Side-chain changes in a minibinder modeled against a hydrolase

The starting design is an 84-residue minibinder that lays four strands and a loop against a mostly helical patch of its target, a hydrolase. All structures here are computed, and every effect on binding is a prediction drawn from them rather than a measurement.

Target sequence: MRIDLLLLDVDGVLVHYQRAQRVLHLAEALDVPTAHVHAALYDSGIEAAHDSGTLDGARYLARLGELLGTTVTLPIWIAARQVASHPQLPVLQRLQELQVPMAVLTNNGALMTQALPTLLPQLFPALQGRVFCSADFGLRKPVPQVFLRTLAALGVAPGHTLFVDDLFANVRGARAAGLHAETVQDGRGLGKVLKRYGVR

Starting binder sequence: MKLRTFKEGNEIRIYIAVYKRGKRHPFILTAVRDKKDNLTAELFAVNGKRLYYRRIPNAPGIALEDFAAEAFKEALAEIERILS

In silico complex, binder last:
Amino acid sequence: MRIDLLLLDVDGVLVHYQRAQRVLHLAEALDVPTAHVHAALYDSGIEAAHDSGTLDGARYLARLGELLGTTVTLPIWIAARQVASHPQLPVLQRLQELQVPMAVLTNNGALMTQALPTLLPQLFPALQGRVFCSADFGLRKPVPQVFLRTLAALGVAPGHTLFVDDLFANVRGARAAGLHAETVQDGRGLGKVLKRYGVR
Amino acid sequence: MKLRTFKEGNEIRIYIAVYKRGKRHPFILTAVRDKKDNLTAELFAVNGKRLYYRRIPNAPGIALEDFAAEAFKEALAEIERILS
């Protein structure tokens, strides 16, 4: 078994993401009540629209600003996501030791591609040009086609790709597309999976 | 002190604002039950610094609200220590 690509999820694998911290940070940065920030992000539907690509980054930030009654800039958005996104250091340390090429496939909007160098500087430049969001394709995990489109862009065969994600539904979707795939939630789990597949 | 509490499923979030020496100090306390019945509480400052952490593994007999109430008391003590 030869693995030519390690394909990684972000939330639940590379970081622990806590929405309440994002809400608090934005509320304080924008001088807007926390209840309003929560409703705008999670009750209005704009996060889902951004994740699907129906709102590009500029339209998404404009719409968020309209809902909050203020301007939301990209730096403010990234800072809130960064505060809420706690890196899993044991995972990152293992990844930094690997020779295998890596890439990301995440169910997020296109602003996440712009944010990742700030959130996970330890994985750059290795991931430069190798971050794929559900918004890029209008398809999301666990739909098998999102994996196939990602791999076509990278020029790697499904049978030579190992995908890791904290959600079993996404692992099943990757397997249906012909990838090797395993559930990973922490550094110990990553280490066992890498050993099982002989990834170096 | 002002509080805003939200409960959604297996998560309680308490937004805490403490006023001291004329300055507002905001915090967020979260209490979560996971799929393995582990209870975790964390207190964060607005900059993301974790100021308090408590975890009880495999605790199906402890109500999330009771856990959150005890964590809140401990979190307030930590806030008072930091702001003293």

Binder Tyr15 and Ile28 together cover the target's Ala20, Val23, Leu24 and Thr34. Around them, binder Phe6 meets target Ala35, binder Arg24 and Pro26 meet target Glu28, and binder Phe44 and Val46 lie against target Gln21 and Leu24, respectively. Each step alters the best design so far, called the template.

Step 1 changes binder valine 46 to histidine. This loop valine rests against target Leu24 and Glu28, with a backbone hydrogen bond to target His25. The change is expected to hurt, so valine stays. The variant cannot be placed reliably on the target, possibly because the larger ring does not fit where the loop approaches the helix.

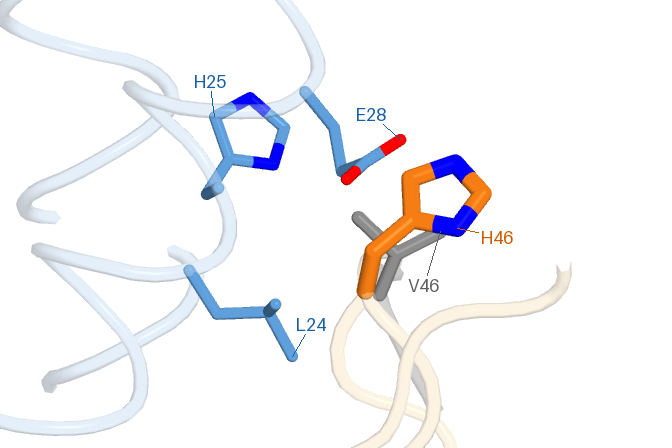
Valine 46 to histidine, with the old side chain gray, the new one orange and target Leu24, His25 and Glu28 blue. Only one of the repeated predictions is pictured each time, with dashes for its possible hydrogen bonds; the description keeps to bonds found in a majority of the models.

Step 2 changes arginine 4 to asparagine on the binder's first strand, where the arginine has no consistent partner on the target. This is expected to help, and Asn4 enters the template. It forms a hydrogen bond with target Thr34, which suggests that a short amide suits this spot better than a long, flexible, charged chain.

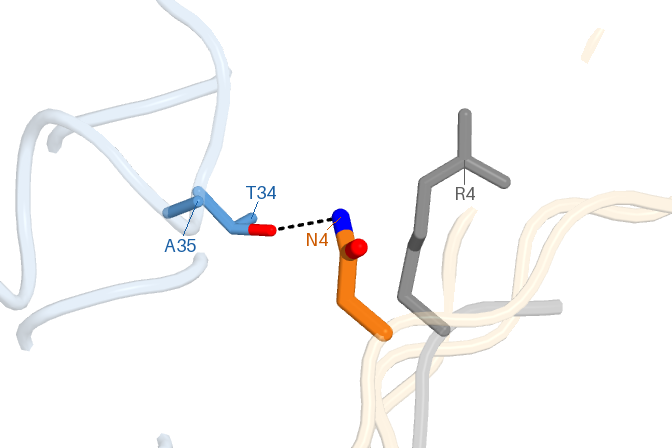
Arginine 4 to asparagine, beside target Thr34 and Ala35.

Step 3 pairs two binder changes, tyrosine 15 to phenylalanine and proline 26 to alanine. The tyrosine, on the second strand, covers target Ala20, Val23, Leu24 and Thr34, while the proline, on the third, touches target Glu28. Together they are expected to hurt badly, and neither is kept. No dependable arrangement of the complex emerges, and this step alone cannot divide the blame.

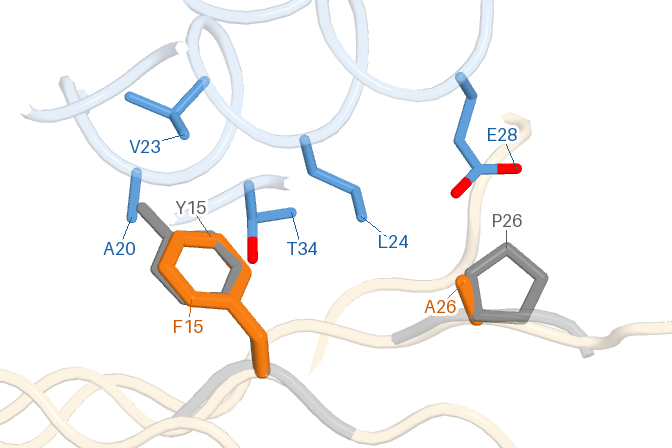
Tyrosine 15 to phenylalanine and proline 26 to alanine, overlaid on the template's pose near target Ala20, Val23, Leu24, Glu28 and Thr34.

Step 4 changes binder proline 26, which leans on target Glu28, to arginine. The substitution is expected to help and is carried forward. Arg26 lies along target Leu24, Ala27 and Glu28, forms a salt bridge with that glutamate, and hydrogen bonds to the backbone of target Ala27 and Val32. Binder Arg24 also gains a salt bridge to target Asp31. Arginine probably fits because its long stem can pack against the helix while its positive tip reaches acidic and backbone oxygens.

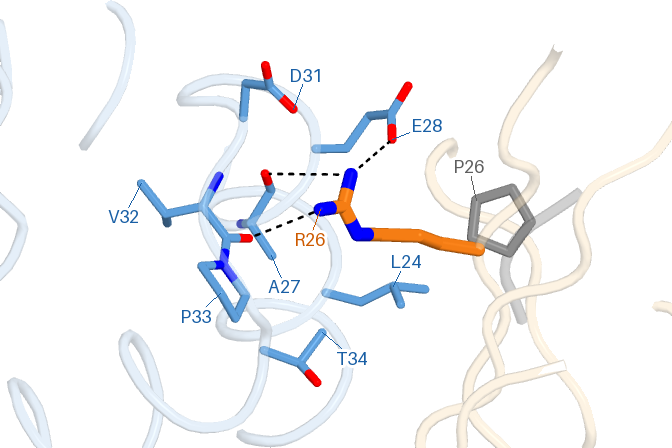
Proline 26 to arginine, among target Leu24, Ala27, Glu28, Asp31 and Val32.

In step 5, binder tyrosine 15 changes to phenylalanine alone. In the current template its ring contacts target Ala20, Val23 and Thr34. Removing the hydroxyl is expected to hurt, and tyrosine remains. Phenylalanine keeps those contacts and adds target Leu24, but binder Arg26 stops packing against target Glu28. The hydroxyl may help position its neighbors, although it shows no hydrogen bond to the target and the contacts do not fully explain the result.

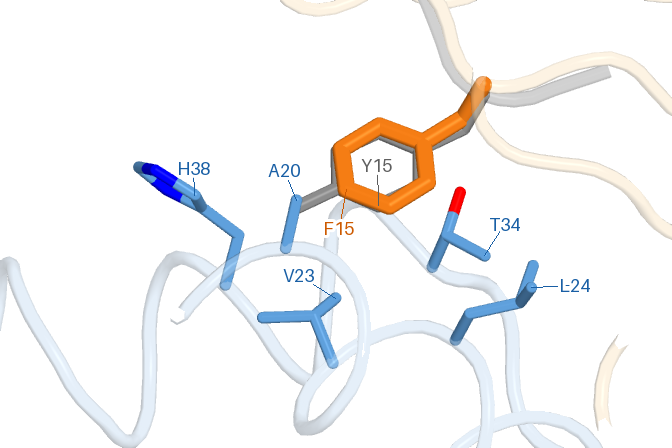
Tyrosine 15 to phenylalanine, facing target Ala20, Val23, Leu24 and Thr34.

Step 6 changes binder tyrosine 15 to isoleucine and valine 46 to leucine. The former sits over target Ala20, Val23 and Thr34, the latter by target Leu24, His25 and Glu28. This combination is expected to hurt greatly and is dropped. Its position on the target is uncertain. Both replacements are hydrophobic, so shape probably matters at one or both sites.

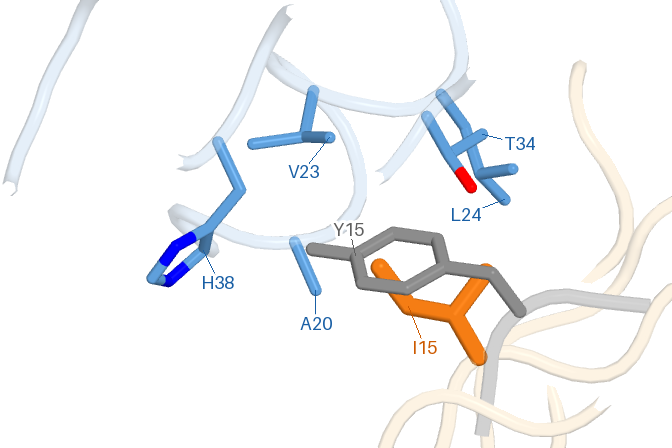
Tyrosine 15 to isoleucine, with target Ala20, Val23, Leu24 and Thr34.

Step 7 takes binder glutamate 8 to tyrosine and isoleucine 28 to asparagine. In the template, the glutamate forms a salt bridge with target Arg19, and the isoleucine presses on target Ala20 and Leu24. The pair is expected to hurt severely, leaving the template as it is. The model settles on no trustworthy binding mode. Losing the charge pair, putting an amide against a nonpolar surface, or both could be responsible.

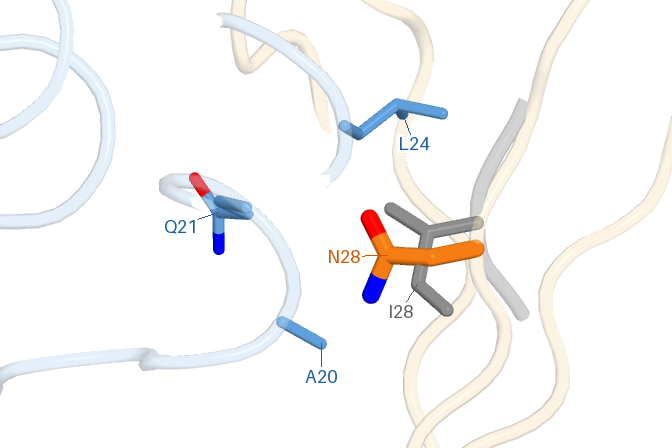
Isoleucine 28 to asparagine, near target Ala20, Gln21 and Leu24.

On the binder's fourth strand, step 8 changes phenylalanine 44 to aspartate, replacing a ring that lies against target Gln18 and Gln21. Aspartate is expected to hurt a great deal and is not adopted. No reliable contacts can be read from the variant, but a short, charged group is presumably a poor substitute for a broad packing surface.

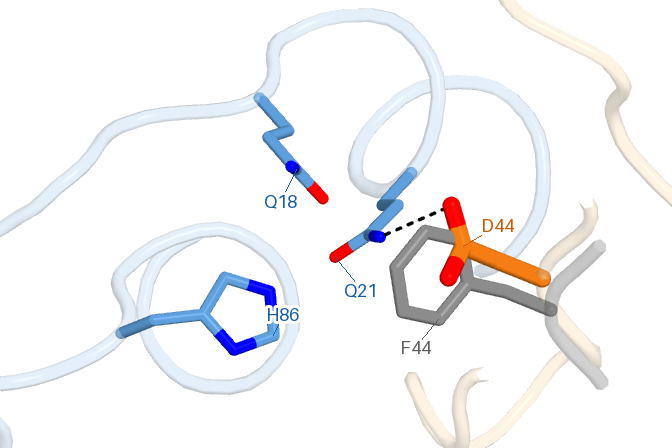
Phenylalanine 44 to aspartate, beside target Gln18, Gln21 and His86.

Step 9 changes binder arginine 26 to phenylalanine. The arginine packs along the target helix, pairs with target Glu28 and bonds to the backbone of target Ala27 and Val32. The swap is expected to hurt substantially, so arginine stays. The variant has no well-defined placement, plausibly because a phenyl ring supplies neither the charge nor the hydrogen bond donors.

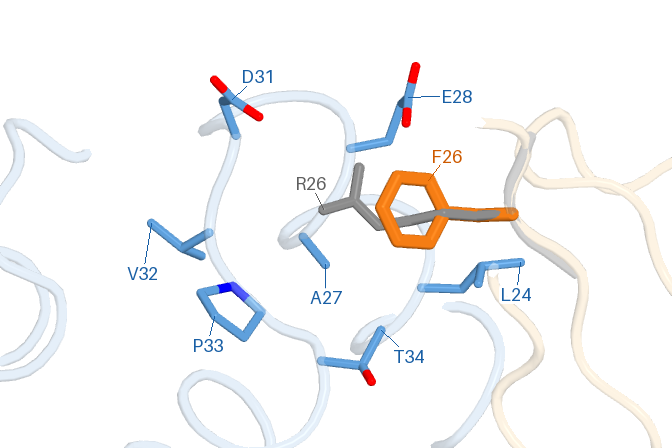
Arginine 26 to phenylalanine, overlaid on the template's pose by target Leu24, Ala27, Glu28 and Val32.

Step 10 changes the same arginine 26, with its links to target Leu24, Ala27, Glu28 and Val32, to tyrosine. It too is expected to hurt badly and is set aside. The complex is again uncertain, and a hydroxyl on a rigid ring seems unable to replace arginine's flexible reach and charged tip.

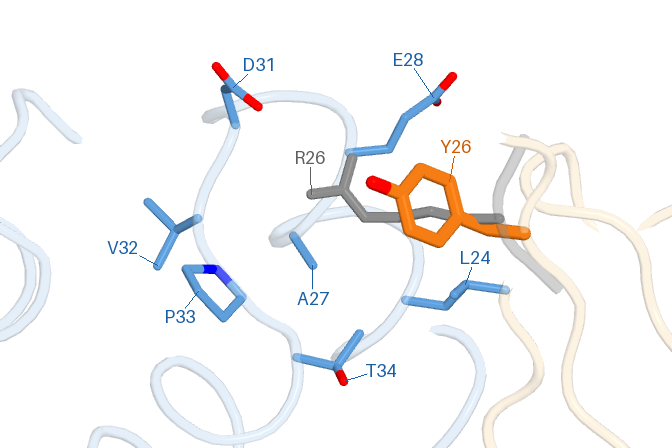
Arginine 26 to tyrosine, with target Leu24, Ala27, Glu28 and Val32.

In step 11, binder phenylalanine 44, the partner of target Gln18 and Gln21, changes to alanine. This is expected to hurt, and the template keeps its ring. Ala44 touches only target Gln21, while binder Glu42 gains a hydrogen bond to that same glutamine. The new bond apparently does not repay the lost packing, though a small neutral group costs less here than aspartate does.

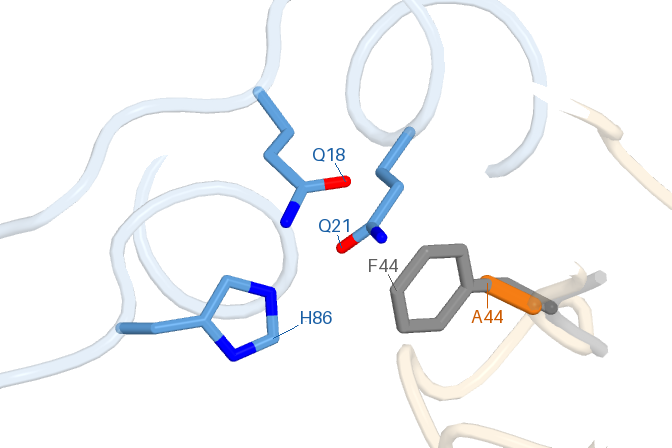
Phenylalanine 44 to alanine, near target Gln18, Gln21 and His86.

Step 12 changes binder valine 46 to isoleucine, where the loop touches target Leu24 and Glu28 and makes its backbone bond to target His25. The added carbon is expected to hurt greatly, and valine is retained. Isoleucine preserves the packing but loses the backbone bond, and binder Glu42 loses its hydrogen bond to target Gln18. Extra bulk may push this edge of the binder away, in keeping with the histidine and leucine variants.

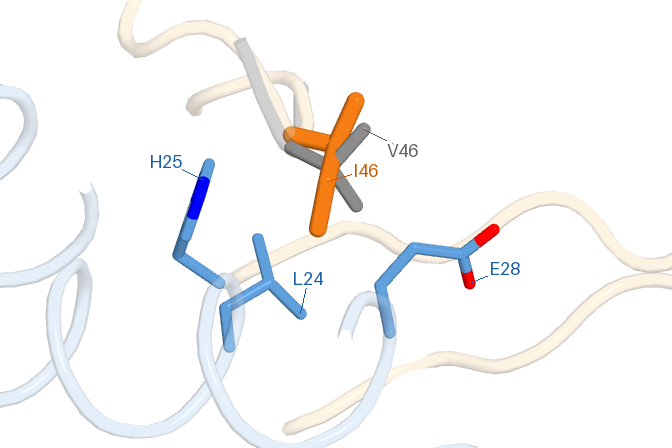
Valine 46 to isoleucine, against target Leu24, His25 and Glu28.

Step 13 changes binder glycine 48 to proline, at a loop position that only grazes target Gln21, Val83 and His86. Proline is expected to hurt severely and is not kept. It packs against target Gln21 and Val83, and binder Tyr15 picks up target His38. However, binder Asn4 and Glu42 lose their hydrogen bonds to target Thr34 and Gln18, and binder Arg13 leaves target Ala20. A stiffer loop may shift the whole sheet, trading local packing for losses elsewhere.

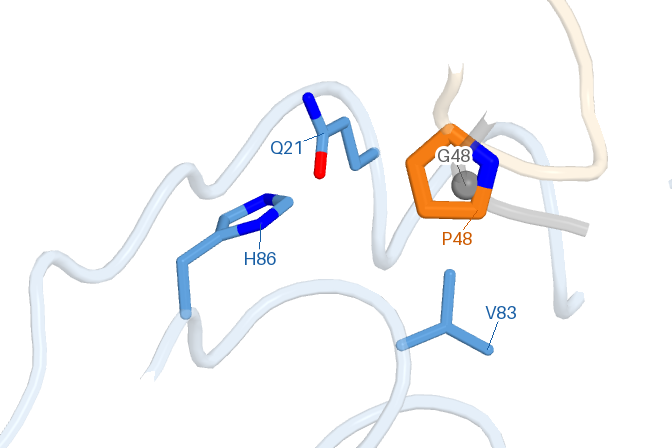
Glycine 48 to proline, beside target Gln21, Val83 and His86.

Step 14 changes phenylalanine 27 to tyrosine and isoleucine 28 to valine on the binder's third strand. The phenylalanine just brushes target Leu24, while the isoleucine rests on target Ala20 and Leu24. Together the changes are expected to help, and both join the template. Each new residue touches what its predecessor did, so the contacts neither explain the gain nor show which change supplies it.

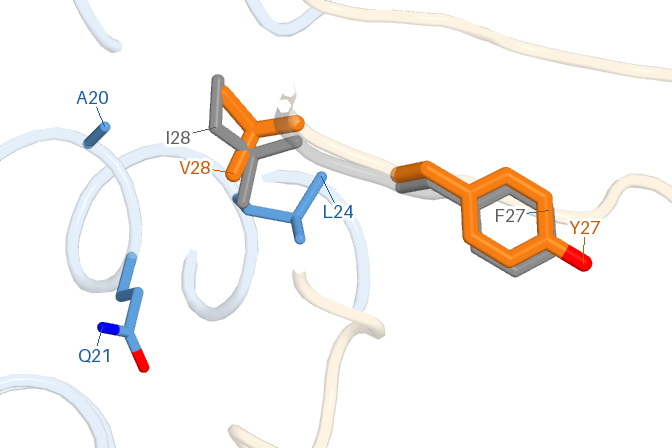
Isoleucine 28 to valine and phenylalanine 27 to tyrosine, with target Ala20, Gln21 and Leu24.

Step 15 changes binder arginine 26, still engaged with target Leu24, Ala27, Glu28 and Val32, to glutamate. Reversing the charge is expected to hurt badly, and the template is unchanged. The variant finds no convincing position, probably because its carboxylate would face acidic target Glu28 and backbone oxygens to which it cannot donate hydrogen bonds.

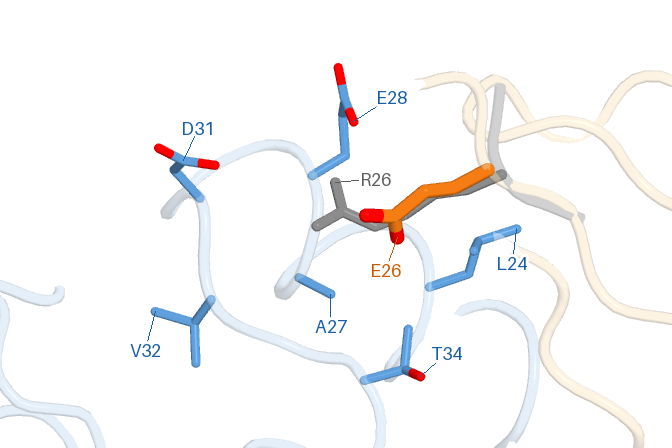
Arginine 26 to glutamate, among target Leu24, Ala27, Glu28, Asp31 and Val32.

Step 16 changes binder phenylalanine 6 to isoleucine and arginine 13 to asparagine. The phenylalanine contacts target Ala35 and His38, and the arginine target Ala20. This pair is expected to help and is adopted. Ile6 stays against target His38 and Asn13 against target Ala20, while binder Asn4 gains packing with target Ala35 and binder Glu8 a hydrogen bond to target His38. A smaller residue 6 may make room for its neighbors, and residue 13 sheds a positive charge that lies near target Arg19 in the starting design, but neither change is tested alone.

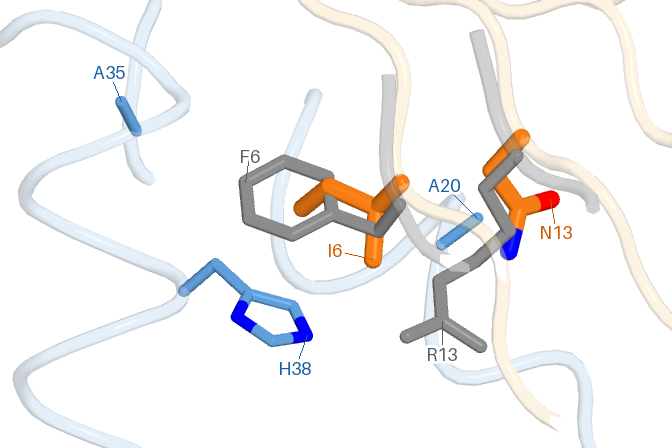
Arginine 13 to asparagine and phenylalanine 6 to isoleucine, near target Ala20, Ala35 and His38.

The resulting template ranks highest in the series and is predicted to bind far better than the start, with a confidently modeled interface. It carries Asn4, Ile6, Asn13, Arg26, Tyr27 and Val28.

Final binder sequence: MKLNTIKEGNEINIYIAVYKRGKRHRYVLTAVRDKKDNLTAELFAVNGKRLYYRRIPNAPGIALEDFAAEAFKEALAEIERILS

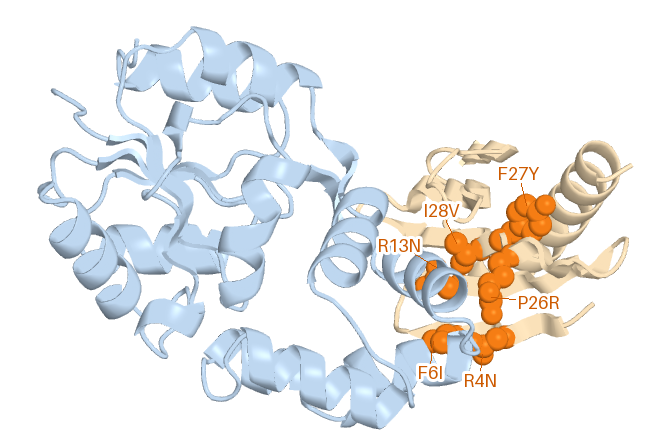
The whole final complex, with the target pale blue, the binder pale orange and side chains that differ from the start as orange spheres.

For this target, the predictions favor a binder that covers the nonpolar face formed by target Ala20, Val23 and Leu24, using tyrosine at binder position 15 and an aliphatic residue such as valine at 28. They favor arginine at 26, to meet target Glu28 and the nearby backbone, and asparagine at 4, to bond with target Thr34. Along the opposite edge they favor phenylalanine at 44 against the target's glutamines, a compact valine at 46 and glycine at 48. Binder Ile6 with Asn13, and Tyr27 with Val28, are supported only as pairs. The choices to avoid in the binder are aromatic or acidic residues at 26, loss of the hydroxyl at 15, small or acidic residues at 44, added bulk at 46 and proline at 48.